The target is the cell wall assembly regulator SMI1 from Bacillales, and the chain used here may be only one domain of it. The binder is a minibinder of 66 residues whose helices lie against one face of the target. Every structure here is modelled and every verdict on binding is a prediction computed from the modelled interface; nothing has been measured in a laboratory.

Target sequence: MFTQIEWRFTKSPIDSETISNIEKHFDIEFPEEYKQIVLNYNGARPKPNVYDTEKTKGRTVKSLLSLNQKEEGNIFDVMNWISGKIPSKFIPFANDNSGNYLCFDYSENQKNPPIYLWLHEENRVEKVSDSFASFLSKLYLP

Starting binder sequence: NDNAGVTPEETRAARDILARFRRAHDRDPGELDRLSTQIMKSVHQGGSFASPRNRRLFERILEALA

This is the structural model for those sequences.
Amino acid sequence: MFTQIEWRFTKSPIDSETISNIEKHFDIEFPEEYKQIVLNYNGARPKPNVYDTEKTKGRTVKSLLSLNQKEEGNIFDVMNWISGKIPSKFIPFANDNSGNYLCFDYSENQKNPPIYLWLHEENRVEKVSDSFASFLSKLYLP
Amino acid sequence: NDNAGVTPEETRAARDILARFRRAHDRDPGELDRLSTQIMKSVHQGGSFASPRNRRLFERILEALA
């Protein structure tokens, strides 16, 4: 059983070459489910958008980061803003309205990275799920 | 008046951005996204929203508009 997600407010489209170039740039492989979503819904907002971490209930996600470098707040912009602050091998993929970021953690698993929330004020992380697909399946309505 | 590390100019700049955010609500989704991006950049790059007070003001506006 999978949560059905409506992807709203899609930004400018991207293609597979753009994704591959980003993967090469960061020396990573994005999860296949994430790639399929951004190919169709670059920078979109999920509905439902509420999730829990292992420590906290009721966090919200706003939108996937755009992979289009022409859009302000794209993945490269965000890395420029936060790269000196987040853990090594973390790659941000979604934001909220508080300055925190959902990240893939590539420290140990290149094929299926777990998902963490980086909390910018506390400069710490909370685990969200074992995979991107699991993260999506656990989104709920407030 | 009391606020740790925030200048009056930064407070005014934050309030100007938040007033524009309120006006765009339900009218201009693209402008809302641009303003949200400016706010988040400011959070991380040392601008007006690096202040916790100004960030909480933004959060309260979001709650009121939700």

What does the site look like? It mixes charge, aromatic surface and exposed loop. On the target, K11, R45 and K62 form a positively charged patch. W81, I82, Y101 and W118 offer aromatic and greasy surface, and the loop residues D96, N97, S98 and G99 lie near H120 and E121.

How does the starting binder meet it? Mostly through helix 2. There, D33 forms a salt bridge with the target's R45, S36 hydrogen-bonds to K62, and T37, K41 and Q45 lie against W81, with T37 also touching E72. M40 rests on N97. H44 nestles among W81, I82, G99, Y101, W118 and H120, its side chain hydrogen-bonding to the backbone of G99 and its own backbone to K85. From helix 3, R55 pairs with E121 and lies against H120, while L62 touches N97. This starting binder is the first working design, and a variant replaces it only if predicted to bind better.

Would D33E, on helix 2, leave the binder binding the target any differently from the working design?

Result: Yes, far more weakly, according to the prediction. D33 has a salt bridge with the target's R45, and with E33 the model finds no dependable placement for the binder. The swap keeps the negative charge and adds length, so charge alone can't account for the loss, and the contacts don't say what does. The working design stays as it was.

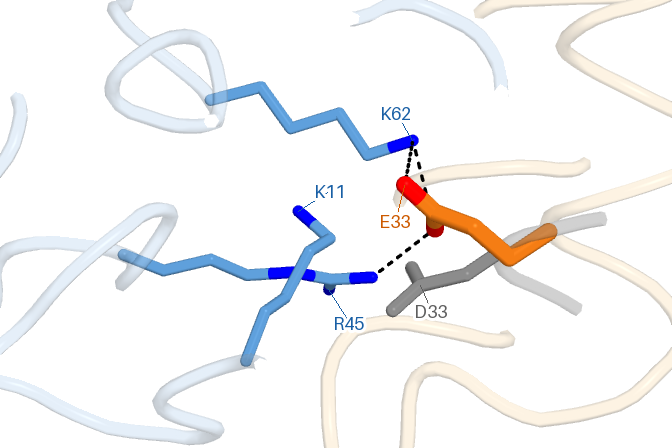
Close-up of D33E, with the old side chain in gray, the new one in orange and the target's K11, R45 and K62 in blue. Each close-up shows one of several predicted models, with close polar atoms joined by dashes; only those that persist from model to model count as bonds in the text.

Will M40K, further along helix 2, let the binder engage the target more strongly?

Result: No, far less strongly, as modelled. M40 rests against the target's N97, and K40 leaves the binder without a trustworthy pose. A likely reason is that lysine puts a positive charge where an uncharged, flexible side chain had been lying. The swap is dropped.

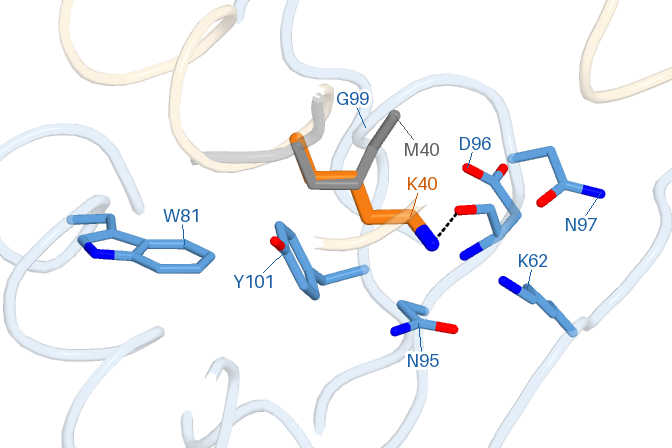
Close-up of M40K with the target's K62, W81, N95, D96, N97, G99 and Y101.

Does the M40I variant, which keeps this position nonpolar, represent an improvement in binding to the target?

Result: No, a large regression is predicted. The contact between M40 and the target's N97 is again lost along with any reliable pose. Isoleucine is as greasy as methionine but shorter and branched, so the shape of the side chain probably matters here as well as its lack of charge. M40 stays.

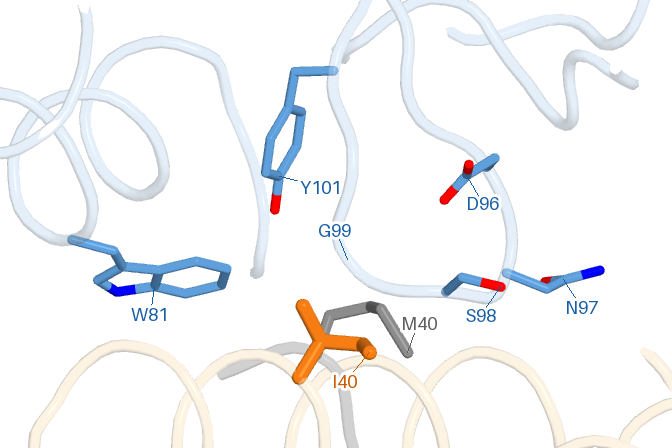
Close-up of M40I with the target's W81, D96, N97, S98, G99 and Y101.

Would T37V+R55Y, one swap on helix 2 and one on helix 3, strengthen how the binder grips the target?

Result: No, it is expected to weaken the grip severely. In the working design T37 touches the target's E72 and W81, while R55 lies against H120 and E121 and forms a salt bridge with E121. The variant has no pose to rely on. Tyrosine can't replace arginine's positive charge, which may contribute, but the two swaps came together and neither can be blamed alone. Both are dropped.

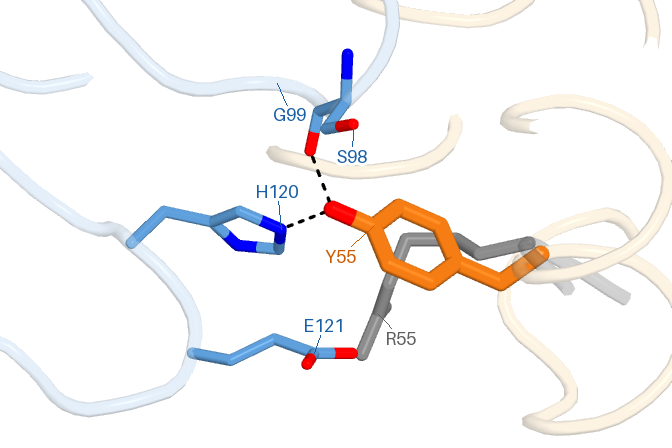
Close-up of R55Y with the target's S98, G99, H120 and E121.

Would you expect D33G, back at the start of helix 2, to help this binder engage the target?

Result: No, it should hinder engagement badly, by the model's estimate. D33 holds a salt bridge with the target's R45. Glycine has no side chain to carry a charge, so that pairing can't form, and the binder no longer settles in a dependable position. Losing the charge opposite a positive patch is the plausible reason. D33 remains.

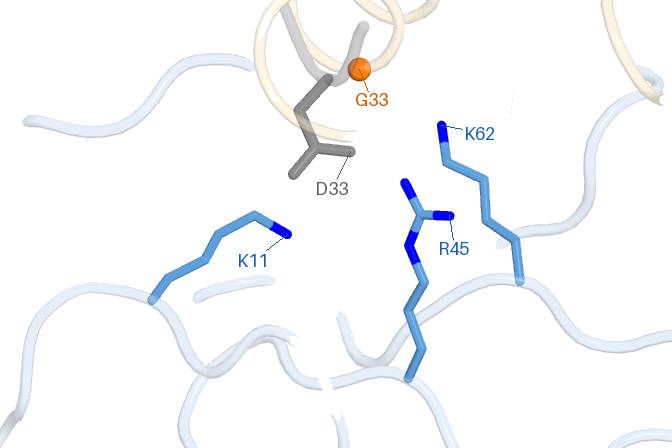
Close-up of D33G with the target's K11, R45 and K62.

Would I17E, on helix 1, leave the binder binding the target any differently from the working design?

Result: Yes, more weakly, the prediction says, though the drop is less severe than a collapse. Neither I17 nor E17 has a steady contact with the target. What changes is elsewhere: S36 loses its hydrogen bond to the target's K62. Putting a charge in place of a greasy residue may disturb the binder itself, but that is only an inference. The swap is not kept.

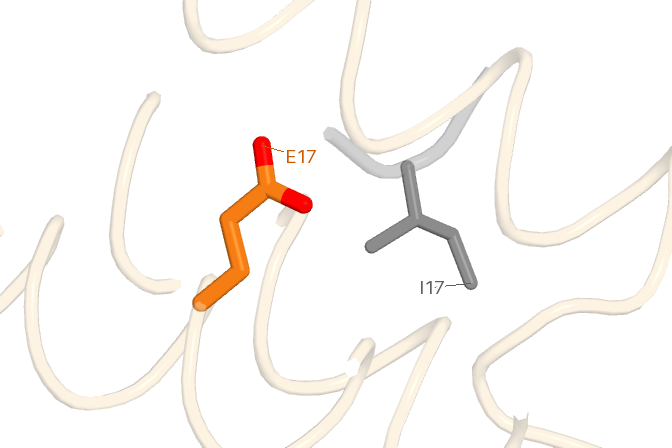
Close-up of I17E, with the old binder laid onto the new pose and no target residue close enough to be drawn.

Will E59Q, on helix 3, let the binder engage the target more strongly?

Result: Yes, more strongly, as computed. E59 only grazes the target's S98, whereas the side chain of Q59 hydrogen-bonds to the backbone of N97. Glutamine is neutral and polar, which seems to suit this uncharged stretch of loop better than a full negative charge. The swap is kept, and the working design now carries Q59.

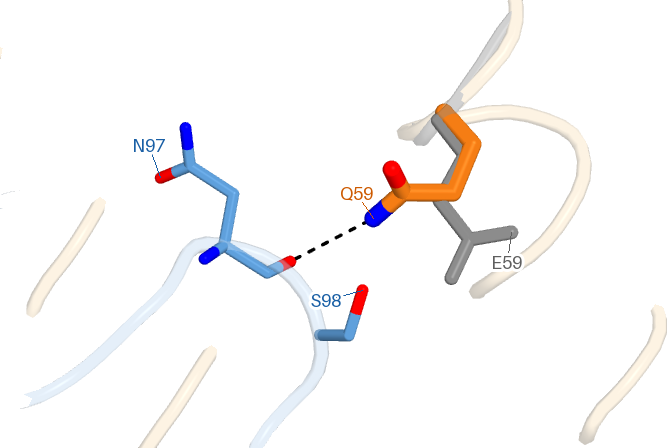
Close-up of E59Q with the target's N97 and S98.

Does the D26E variant, altered near the end of helix 1, represent an improvement in binding to the target?

Result: No, a large regression in the prediction. D26 has no steady contact with the target, yet with E26 the model can't place the binder with any assurance. The charge is unchanged and the side chain only slightly longer, so the contacts offer no explanation. D26 stays.

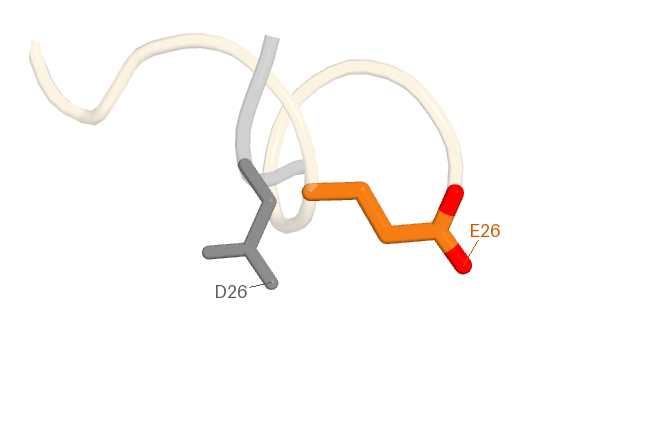
Close-up of D26E, where no target residue is close enough to be drawn.

Would S36K, on helix 2, strengthen how the binder grips the target?

Result: No, it is predicted to weaken the grip greatly. S36 hydrogen-bonds to the target's K62, and K36 leaves no believable pose. Lysine facing lysine sets two positive charges near each other, so repulsion is a reasonable suspect. The small, neutral serine is retained.

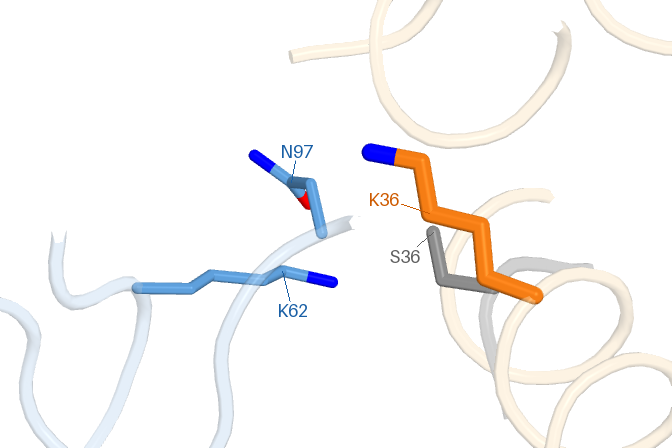
Close-up of S36K with the target's K62 and N97.

Would you expect Q59M, at the position just changed on helix 3, to help this binder engage the target?

Result: No, it should hinder engagement strongly, if the model is right. The side chain of Q59 hydrogen-bonds to the backbone of the target's N97. Methionine has no polar group suited to that bond, and the binder's placement becomes unreliable. Losing that polarity probably hurts. Q59 stays.

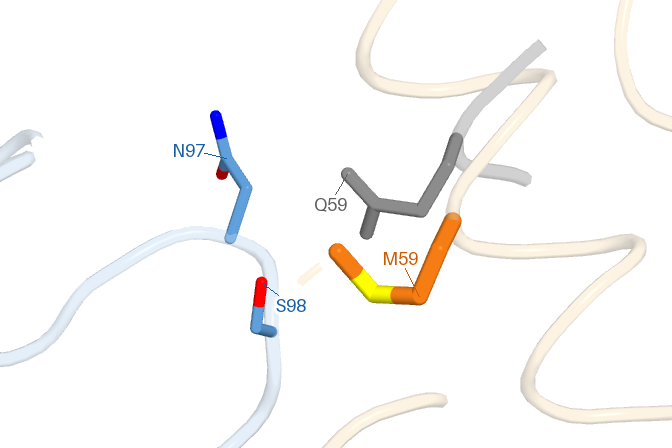
Close-up of Q59M with the target's N97 and S98.

Would F58L, next door on helix 3, leave the binder binding the target any differently from the working design?

Result: Yes, much more weakly, by prediction. F58 makes only glancing contact with the target's N97, and with L58 no secure pose emerges. Leucine is still greasy but lacks the aromatic ring. So slight a contact doesn't explain so large a loss, and the cause stays open. The swap is dropped.

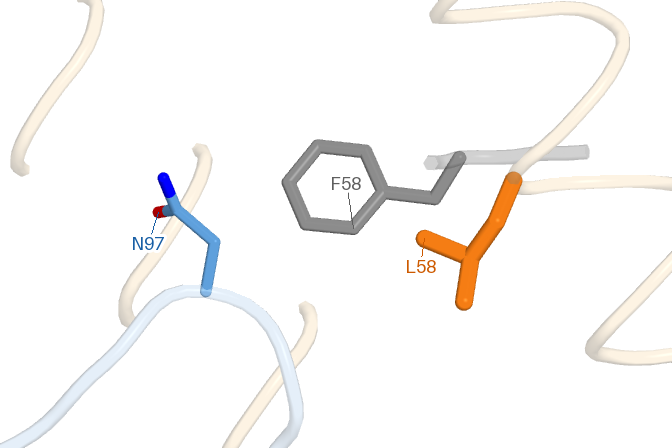
Close-up of F58L with the target's N97.

Will H44F, in the middle of the interface on helix 2, let the binder engage the target more strongly?

Result: No, far less strongly, in the model's judgment. F44 still sits among the target's W81, I82, G99, Y101, W118 and H120, and it also lies against K85. What vanishes are H44's two hydrogen bonds, one from its side chain to the backbone of G99 and one from its own backbone to K85. M40 also loses its contact with N97. Phenylalanine has the aromatic ring but no polar atoms in its side chain, so greasy contact alone is probably not enough here. H44 stays.

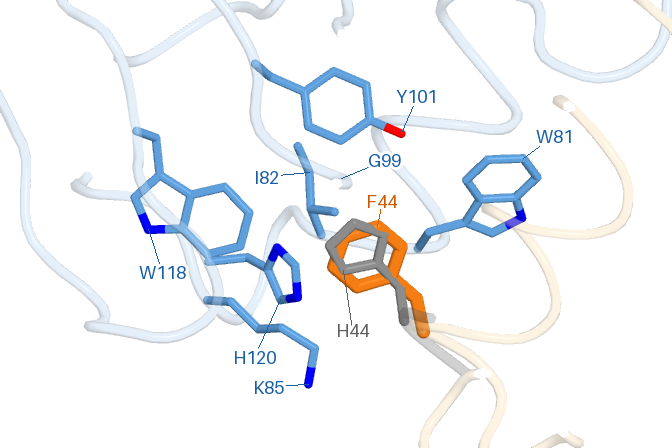
Close-up of H44F with the target's W81, I82, K85, G99, Y101, W118 and H120.

Does the D33E variant, tried again now that the binder carries Q59, represent an improvement in binding to the target?

Result: Yes, an improvement, as predicted. In this working design D33 has only faint contact with the target's K11, R45 and K62. E33 forms salt bridges with all three and lies against K11, though S36 gives up its hydrogen bond to K62. The longer acid probably reaches the positive patch better. The same swap did badly on the starting binder, so its value seems to depend on the rest of the design. E33 is carried forward.

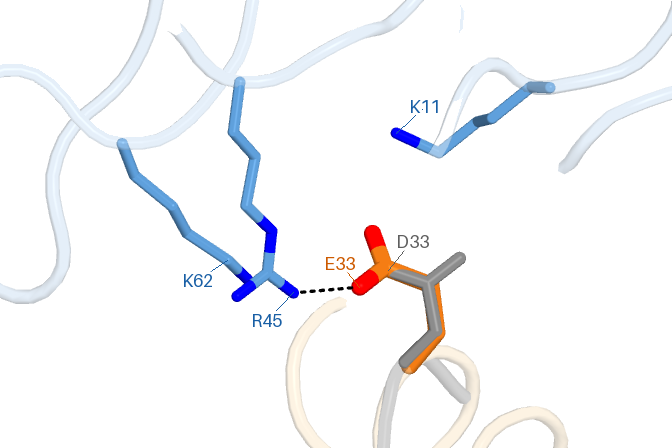
Close-up of D33E in the Q59 background, with the target's K11, R45 and K62.

Would R22M, on helix 1, strengthen how the binder grips the target?

Result: No, it weakens the grip heavily, according to the computed result. Neither R22 nor M22 has a steady contact with the target, but the interface shifts. Q59 gains hydrogen bonds to the backbone of S98 and to H120, and E63 gains one to S98. In exchange, M40 loses N97, and R55 no longer lies against H120 and E121. The losses may outweigh the gains, but the contacts don't settle why. R22 stays.

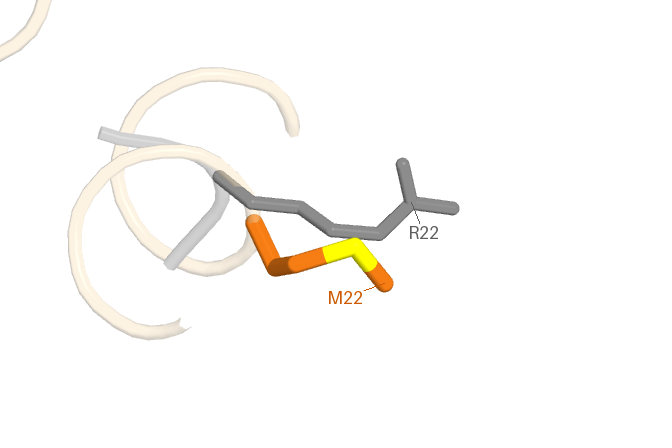
Close-up of R22M, where no target residue is close enough to be drawn.

Would you expect H44Q+R55Y, on helices 2 and 3, to help this binder engage the target?

Result: No, it should hinder engagement severely, on the model's evidence. H44 has its ring of contacts and two hydrogen bonds, and R55 has its salt bridge with the target's E121; the variant has no pose to trust. Glutamine is polar but not aromatic, and tyrosine lacks arginine's charge. Either loss could matter, and the pair can't be separated. Both swaps are dropped.

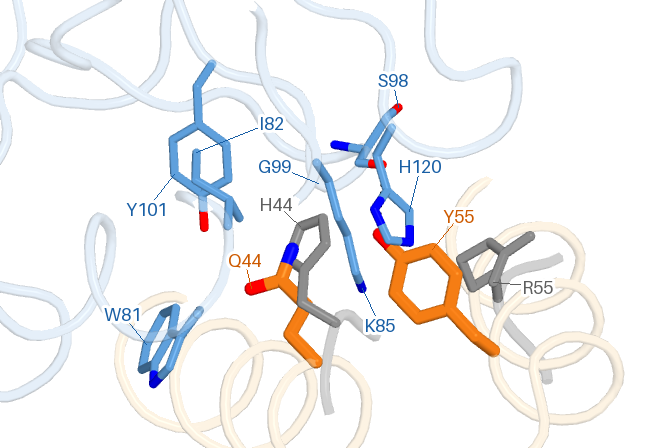
Close-up of H44Q+R55Y with the target's W81, I82, K85, S98, G99, Y101 and H120.

Would T11N+L32A, on helices 1 and 2, leave the binder binding the target any differently from the working design?

Result: Yes, more strongly, the prediction suggests. None of the old or new side chains has a steady contact with the target. The visible change is that S36 regains its hydrogen bond to K62, so the effect may be indirect. Which swap is responsible, or whether both are, can't be told. Both are carried forward.

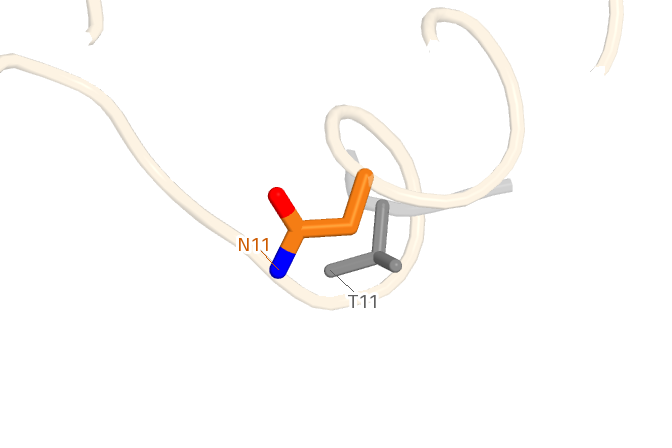
Close-up of T11N, where no target residue is close enough to be drawn.

Will D26E, tried again on this updated binder, let it engage the target more strongly?

Result: No, about as strongly, as far as the model can tell. Neither D26 nor E26 has a steady contact with the target, which fits a neutral outcome for a swap that preserves charge. Yet the same swap did great harm in the earlier background, so this position's tolerance seems to depend on its surroundings. The working design keeps D26.

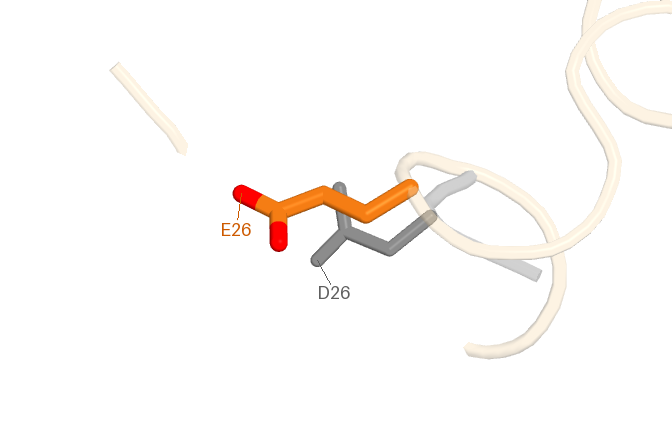
Close-up of D26E in the updated binder, where no target residue is close enough to be drawn.

Which design is best overall? It is the working design carrying E59Q, D33E and T11N+L32A, predicted to bind far more strongly than the starting binder.

Final binder sequence: NDNAGVTPEENRAARDILARFRRAHDRDPGEAERLSTQIMKSVHQGGSFASPRNRRLFQRILEALA

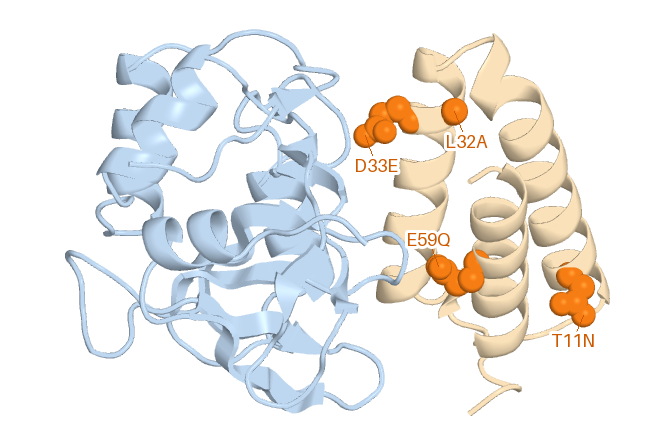
The whole final complex, with the target in pale blue, the binder in pale orange and the side chains that differ from the start as orange spheres.

What does this target want from a binder? The predictions favor a helix 2 that brings a negative charge to K11, R45 and K62. Position 33 fills that role, and glycine there fails. Glutamate is favored only once Q59 is present, so the background matters. Position 36 favors a small, neutral, polar residue that can bond to K62, and a positive charge is best avoided. Position 40 favors methionine's long, uncharged side chain against N97; neither lysine nor isoleucine substitutes for it.

What belongs at the center and on helix 3? Position 44 favors histidine, which combines an aromatic ring with hydrogen bonding. Phenylalanine keeps the ring and still falls short, while glutamine was tried only alongside R55Y. Position 59 favors a neutral, polar side chain that can bond to the backbone of N97, as glutamine does; glutamate and methionine both do less well. R55 offers a positive charge to E121 and looks worth keeping, though tyrosine there was never tested alone. The same doubt covers T37V.

What about residues away from the target? They still deserve care. I17E and R22M are predicted to hurt without any steady contact of their own, and T11N+L32A to help as a pair. A swap that fails in one background may be worth retesting in another, as D33E and D26E both show.